Biochemist: The target is the molybdopterin synthase sulfur carrier subunit from Bacillaceae: MNKVLFFAHLRDAVGAEYLTLDAGGKTVAELKDELVEKYDLPRMETVMTAINEEFASNDEVIRDGDEIAFIPPVSGG

The starting nanobody, numbered sequentially along its chain, is: QVQLQESGGGLVQAGGSLRLSCAASGSISSSNIRGWYRQAPGKEREFVAAIRSGGGTKYADSVKGRFTISRDNAKNTVYLQMNSLKPEDTAVYYCAVTQFRDPPGMYWGQGTQVTVSS

Here is the predicted structure of the unmutated complex.
Amino acid sequence: MNKVLFFAHLRDAVGAEYLTLDAGGKTVAELKDELVEKYDLPRMETVMTAINEEFASNDEVIRDGDEIAFIPPVSGG
Amino acid sequence: QVQLQESGGGLVQAGGSLRLSCAASGSISSSNIRGWYRQAPGKEREFVAAIRSGGGTKYADSVKGRFTISRDNAKNTVYLQMNSLKPEDTAVYYCAVTQFRDPPGMYWGQGTQVTVSS
């Protein structure tokens, strides 16, 4: 299982500060695509990703127990 | 509440250098990312550079090799050294803090103008 943190407008779109889901074995890009489809998240291509508080690329493979954060480049809040 | 203040912007000739500073006041969680973003007129705000509390860095492809982010923890300040500046680097530069706990959130400065003339 994985904890996925959202910031700024992504929290509003998801309706929560975080989700708990199973993303082990998926790439960051695959997880982004699934979340975009489910929640209609805007502009995820501009969103910086951290895994366990370290920067992650879209190609990086998620492991069970990883914490993911999606950090958009927007101002405010 | 965290407050961020950018400084060091200005007008510079193409090929020149500037060093931006971002001083923070207030409490920042020990687990954080400090970053620089920029917004040119008529464009969306874009990522420039970030540094983790542990020192690891990330750069946008457009600035790799020209810009260097660093931090001075004693002064609670982050720097962006910008070398080999191009007119395309003209923008308002914003510093930001992303903290992962206590509570999770992003905080922004008011921005500093960088103008690179040809």

Structural biologist: Every structure and outcome here comes from computational prediction, and none is an experimental measurement.

Biochemist: The first step is Arg52Asp, in the binder's CDR2. The arginine rests against the target's Glu54 and Phe55. What happens?

Structural biologist: Predicted binding is stronger, so this becomes the running best. Aspartate keeps both neighbors and adds a hydrogen bond to the Phe55 backbone, which probably suits a short acceptor despite the acidic surroundings. The binder's Phe47 also gains a backbone hydrogen bond with target Pro73, while its Glu44 loses a salt bridge to target Arg43.

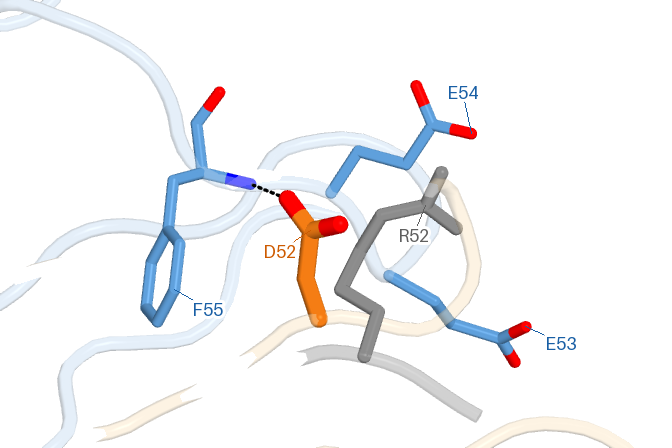
Arg52Asp near target Glu53, Glu54 and Phe55, with the old side chain gray, the new one orange and target residues blue. Dashes in these pictures mark polar contacts in a single prediction; only those that persist from model to model count as bonds in the text.

Biochemist: What about Lys58His? That CDR2 lysine lies against target Met48 and Phe55.

Structural biologist: The predicted effect is neutral, and lysine stays. Histidine touches the same residues, so its ring seems to substitute adequately for lysine's hydrocarbon stem.

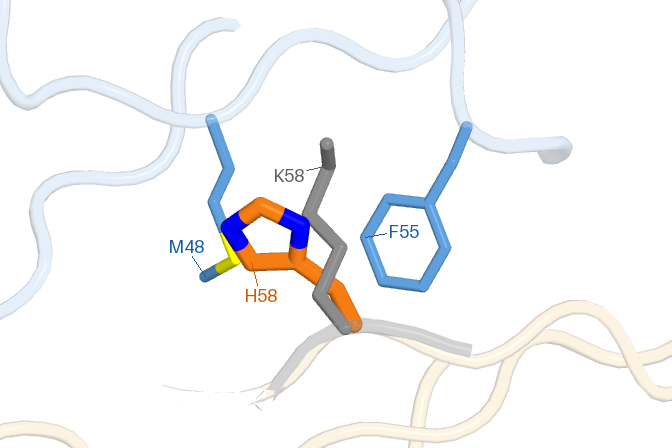
Lys58His beside target Met48 and Phe55.

Biochemist: Next come Ser31Arg in CDR1 with Ser53Lys and Gly54Arg in CDR2. Ser31 hydrogen-bonds to target Glu53, Ser53 grazes target Glu53 and Glu54, and Gly54 grazes Glu54.

Structural biologist: The calculation favors the trio, and all three join the running best. Arg31 forms salt bridges with target Glu53 and Glu67, Lys53 with Glu53, and Arg54 with Glu54. Lys53 also hydrogen-bonds to the backbone of target Asn52, while the binder's Arg101 gives up its bridge to Glu53. Matching this acidic patch with positive charge probably helps, though no single mutation can take the credit.

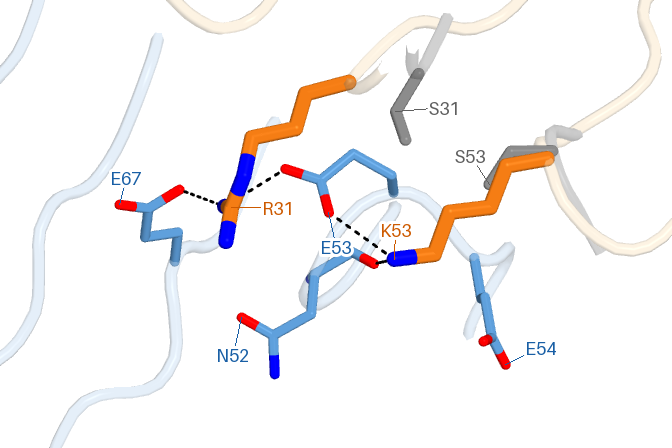
Ser53Lys and Ser31Arg with target Asn52, Glu53, Glu54 and Glu67.

Biochemist: And Arg101Ser, in CDR3? That arginine now pairs with target Glu67.

Structural biologist: Predicted binding is essentially unchanged, so arginine remains. Serine makes no lasting contact, and the binder's Lys53 loses its hydrogen bond to target Asn52. The bridge may be dispensable because Arg31 also reaches Glu67.

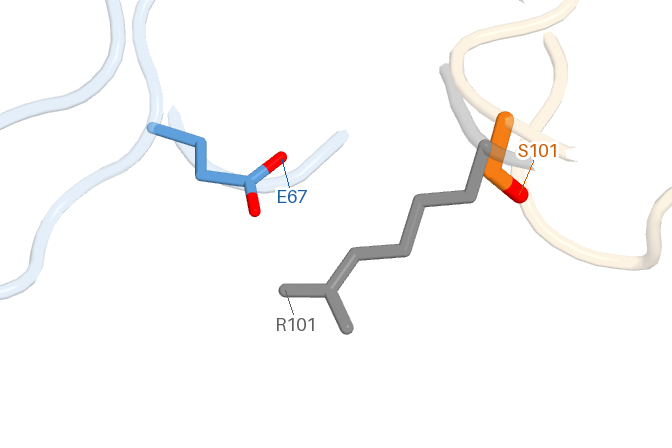
Arg101Ser near target Glu67.

Biochemist: Take Asp52Arg, Lys53Ser and Lys58Asn together. Asp52 holds the backbone of target Phe55, Lys53 engages target Asn52, Glu53 and Glu54, and Lys58 meets Met48 and Phe55.

Structural biologist: They are predicted to destabilize the complex severely. The binder cannot be placed reliably, so there are no new contacts to read. Undoing the aspartate and the Lys53 charge together is a plausible cause, but their shares are unknown.

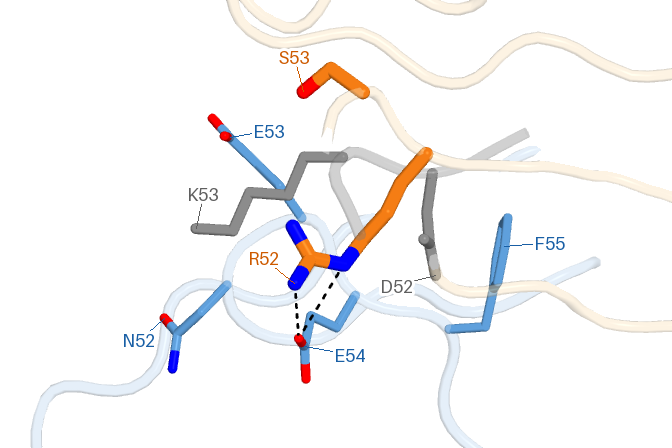
Asp52Arg and Lys53Ser with target Asn52, Glu53, Glu54 and Phe55.

Biochemist: How about Ile33Gln, Lys53Leu and Gly105Asp? Ile33 in CDR1 leans on target Phe55, Lys53 has its salt bridge and hydrogen bond, and Gly105 in CDR3 skims target Phe7 and Arg11.

Structural biologist: The predicted effect is negative. Asp105 gains a salt bridge to Arg11 and Gln33 still meets Phe55, but Leu53 keeps only simple contact with target Glu53. Losing lysine's polar interactions may outweigh the new bridge, though the mutations are not separated.

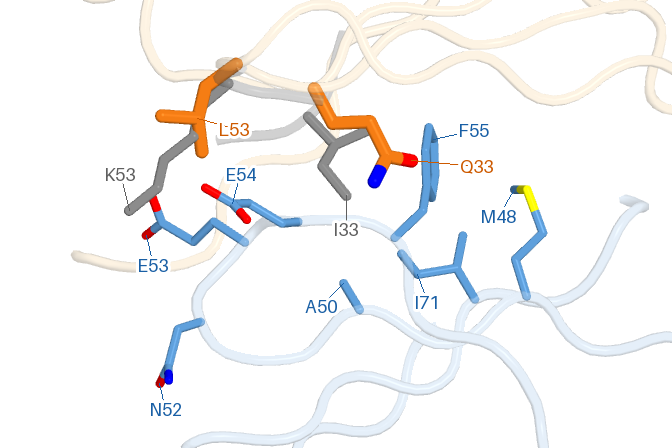
Lys53Leu and Ile33Gln with target Met48, Ala50, Asn52, Glu53, Glu54, Phe55 and Ile71.

Biochemist: Now Asp52Arg, Phe100Leu and Arg101Lys. Asp52 bonds to the target's Phe55 backbone, Phe100 in CDR3 nestles among target Leu5, Ala50, Glu53, Ala69 and Ile71, and Arg101 pairs with Glu67.

Structural biologist: Predicted binding is far weaker, with no trustworthy arrangement of the two chains. Arginine at 52 is again a suspect, and removing the aromatic ring could add to the damage.

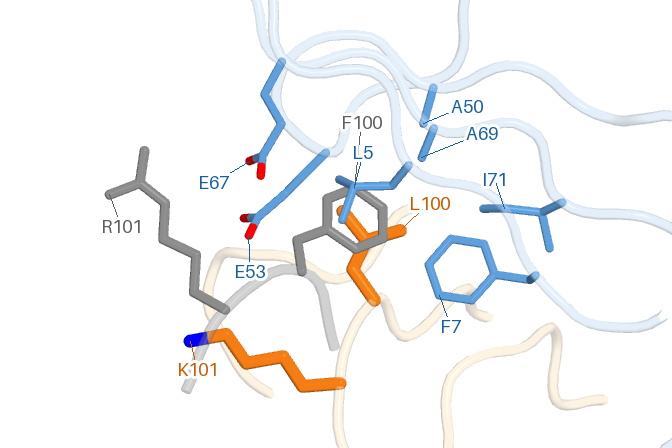
Phe100Leu and Arg101Lys with target Leu5, Phe7, Ala50, Glu53, Glu67, Ala69 and Ile71.

Biochemist: What does Phe100Ile do alone, in that largely hydrophobic patch on the target's strands?

Structural biologist: The calculation disfavors it. Isoleucine keeps target Leu5, Glu53 and Ala69 and reaches Glu67, but leaves Ala50 and Ile71. The binder's Pro104 also loses its backbone hydrogen bond to target Arg11. A smaller, branched side chain probably covers the patch less well than a flat ring.

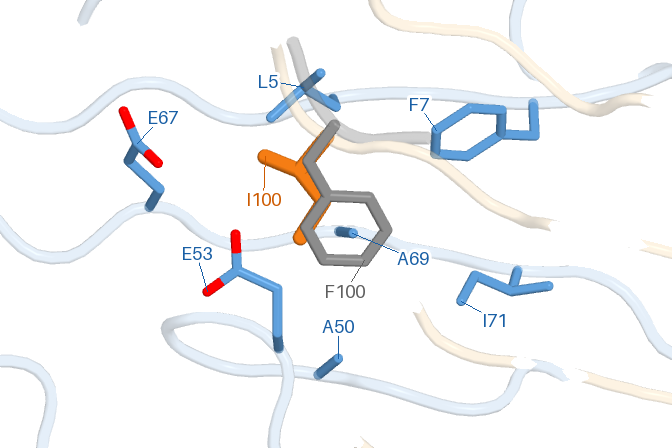
Phe100Ile among target Leu5, Phe7, Ala50, Glu53, Glu67, Ala69 and Ile71.

Biochemist: Then Arg31Tyr with Met106Tyr. Arg31 bridges to target Glu53 and Glu67, and Met106 in CDR3 touches target Phe7.

Structural biologist: This pair is predicted to destabilize the complex. The tyrosines still touch Glu53 and Phe7 respectively, but the Arg31 bridges vanish, as does the bond between binder Pro104 and target Arg11. Lost charge, extra bulk in CDR3, or both could be responsible.

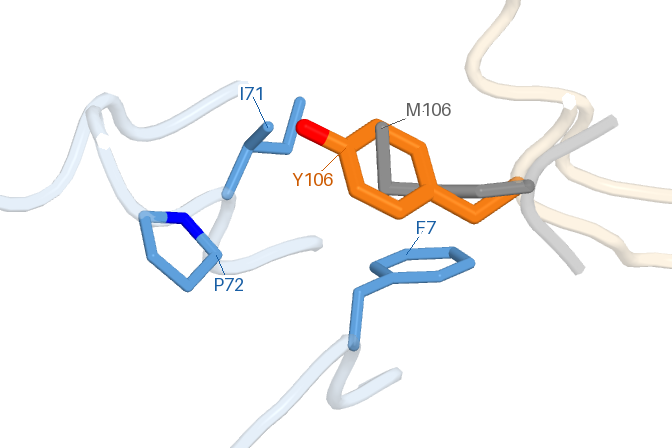
Met106Tyr with target Phe7, Ile71 and Pro72.

Biochemist: And Pro104Asp? This CDR3 proline sits against target Leu5, with its backbone bonded to Arg11.

Structural biologist: Predicted binding weakens. Aspartate only brushes Arg11, forming no salt bridge, and the binder's Pro103 takes over the backbone bond. Proline's ring probably matters for shaping the loop and touching Leu5.

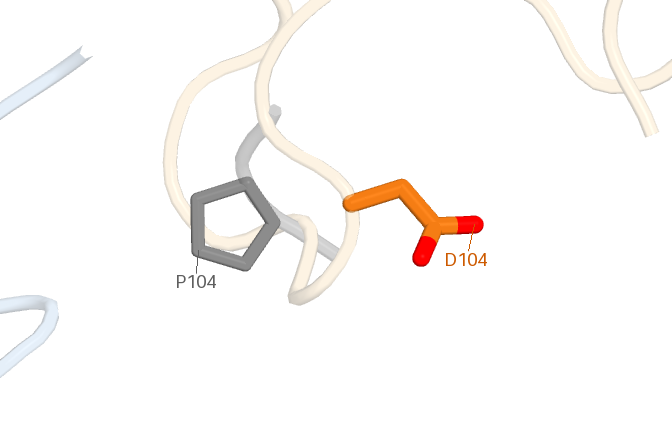
Pro104Asp, with the old binder overlaid on the new pose and no target residue near enough to draw.

Biochemist: What about Asp52Ile, replacing the residue that touches target Glu54 and Phe55 and bonds to the Phe55 backbone?

Structural biologist: Its predicted effect is negative. Isoleucine keeps both neighbors but cannot make that hydrogen bond. The binder's Lys53 also loses its hold on target Asn52 and Glu53, although Arg101 regains a bridge to Glu53. I infer that aspartate both anchors CDR2 and positions the lysine.

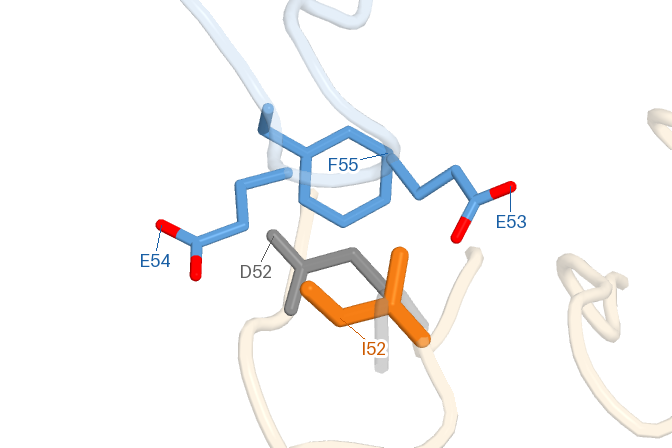
Asp52Ile beside target Glu53, Glu54 and Phe55.

Biochemist: Consider Arg31Asn, Gln99Ile and Pro104Gln. Arg31 pairs with target Glu53 and Glu67, Gln99 in CDR3 hardly reaches target Phe7, and Pro104 contacts Leu5 and Arg11.

Structural biologist: The set is disfavored by the calculation. Asn31 touches Glu53 without a salt bridge, Ile99 stays marginal, and Gln104 only grazes Arg11, whose hydrogen bond again passes to binder Pro103. That echoes Pro104Asp, though the lost charge may also contribute.

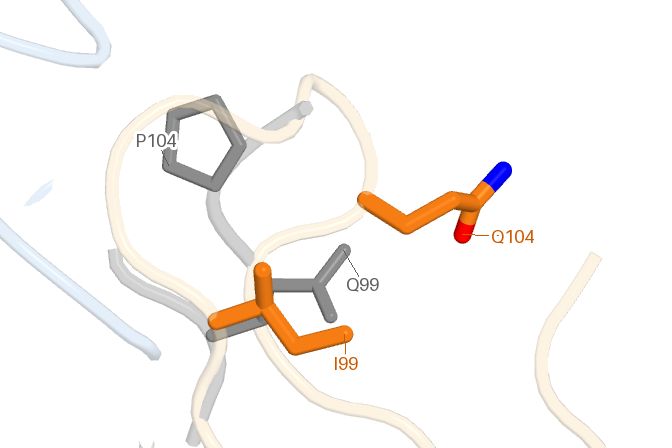
Pro104Gln and Gln99Ile, with the old binder overlaid on the new pose and no target residue near enough to draw.

Biochemist: Next, Arg31Ser and Asp52Arg, at the residues holding the target's glutamates and its Phe55 backbone.

Structural biologist: The predicted effect is strongly negative, and the binder's position becomes uncertain. Both residues were in the starting design, so context seems to matter. Perhaps Arg52 is harder to accommodate beside the binder's positively charged Lys53 and Arg54.

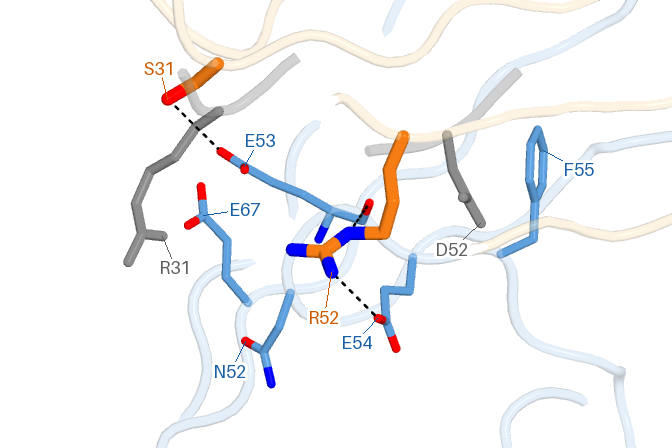
Asp52Arg and Arg31Ser with target Asn52, Glu53, Glu54, Phe55 and Glu67.

Biochemist: How do Lys58Val and Gly105Ile fare? Lys58 lies along target Met48 and Phe55, while Gly105 just skims Phe7 and Arg11.

Structural biologist: Predicted binding is weaker. Both replacements keep the same neighbors, so their own contacts do not explain it. Elsewhere, binder Arg31 loses its bridge to target Glu53, and binder Ala50 leaves target Met48. Replacing a flexible glycine might strain CDR3, but that is a guess.

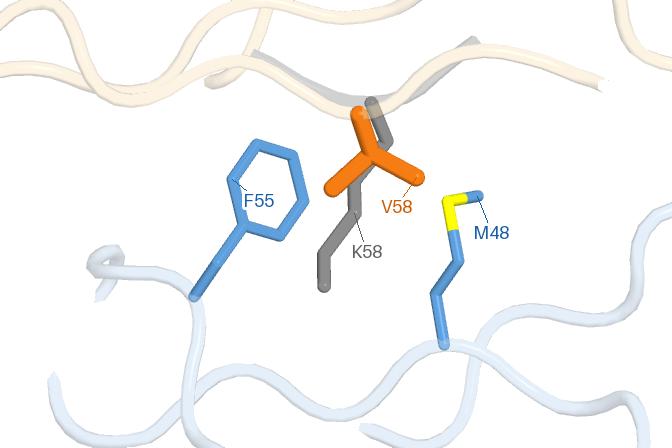
Lys58Val beside target Met48 and Phe55.

Biochemist: And Thr98Val with Gln99Leu, in CDR3? Thr98 rests on target Phe7 and Ile71, and Gln99 is at the edge of Phe7.

Structural biologist: They are predicted to stabilize the complex, and both enter the running best. Val98 keeps threonine's partners, and Leu99 lightly brushes target Leu5 and Phe7. The binder's Tyr37 gains a hydrogen bond to the backbone of target Pro72. Swapping a hydroxyl for a methyl plausibly suits this nonpolar surface, though either mutation could supply the gain.

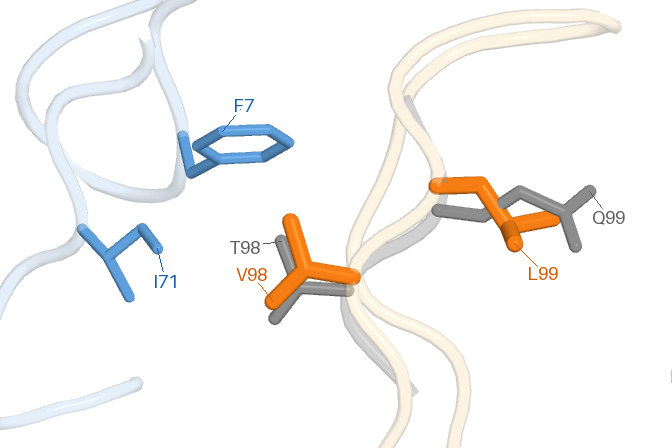
Thr98Val and Gln99Leu with target Phe7 and Ile71.

Biochemist: What about Asp52Arg with Lys58Leu? Asp52 still bonds to the backbone of target Phe55, and Lys58 touches Met48 and Phe55.

Structural biologist: The calculation disfavors this heavily and gives no dependable binding geometry. Every combination restoring Arg52 behaves this way, which points to that mutation, although each includes other changes.

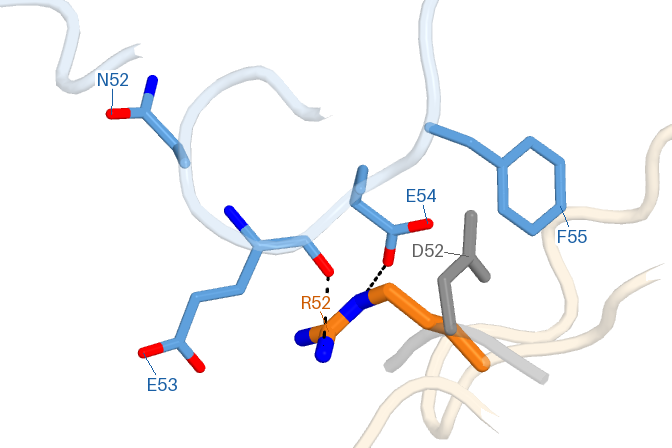
Asp52Arg with target Asn52, Glu53, Glu54 and Phe55.

Biochemist: Which design is best overall?

Structural biologist: The one carrying Ser31Arg, Arg52Asp, Ser53Lys, Gly54Arg, Thr98Val and Gln99Leu. Its predicted binding is far stronger than the starting design's, with moderate confidence in the interface. Its sequence is: QVQLQESGGGLVQAGGSLRLSCAASGSISSRNIRGWYRQAPGKEREFVAAIDKRGGTKYADSVKGRFTISRDNAKNTVYLQMNSLKPEDTAVYYCAVVLFRDPPGMYWGQGTQVTVSS

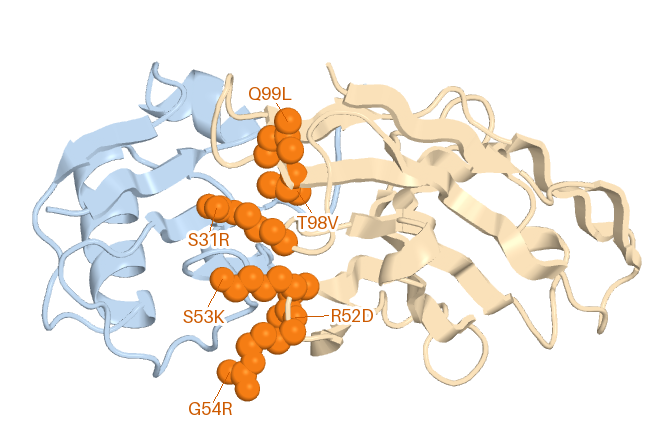
The final complex, with the target pale blue, the binder pale orange and side chains that differ from the start as orange spheres.

Biochemist: So what does this target want from a binder?

Structural biologist: The predictions favor aspartate at binder position 52, bonded to the backbone of target Phe55, followed by Lys53 and Arg54 facing the target's acidic loop. Arg31 arrives with those two, but its salt bridges do not persist in the final model, so its role is less certain.

Against the target's strands, they favor the aromatic Phe100, the nonpolar pair Val98 and Leu99, and Pro104 near target Leu5 and Arg11. Phe100 ends with the same neighbors that isoleucine had, so its advantage probably lies in fit. The binder's framework residues Tyr37, Arg45, Phe47 and Trp108 hold the target's C-terminal tail, though none is varied here. Position 58 accepts histidine, and 101 accepts serine.

The predictions argue against arginine or isoleucine at binder position 52, isoleucine at 100 and replacing Pro104. More tentatively, they discourage removing the positive charge at 31 or 53.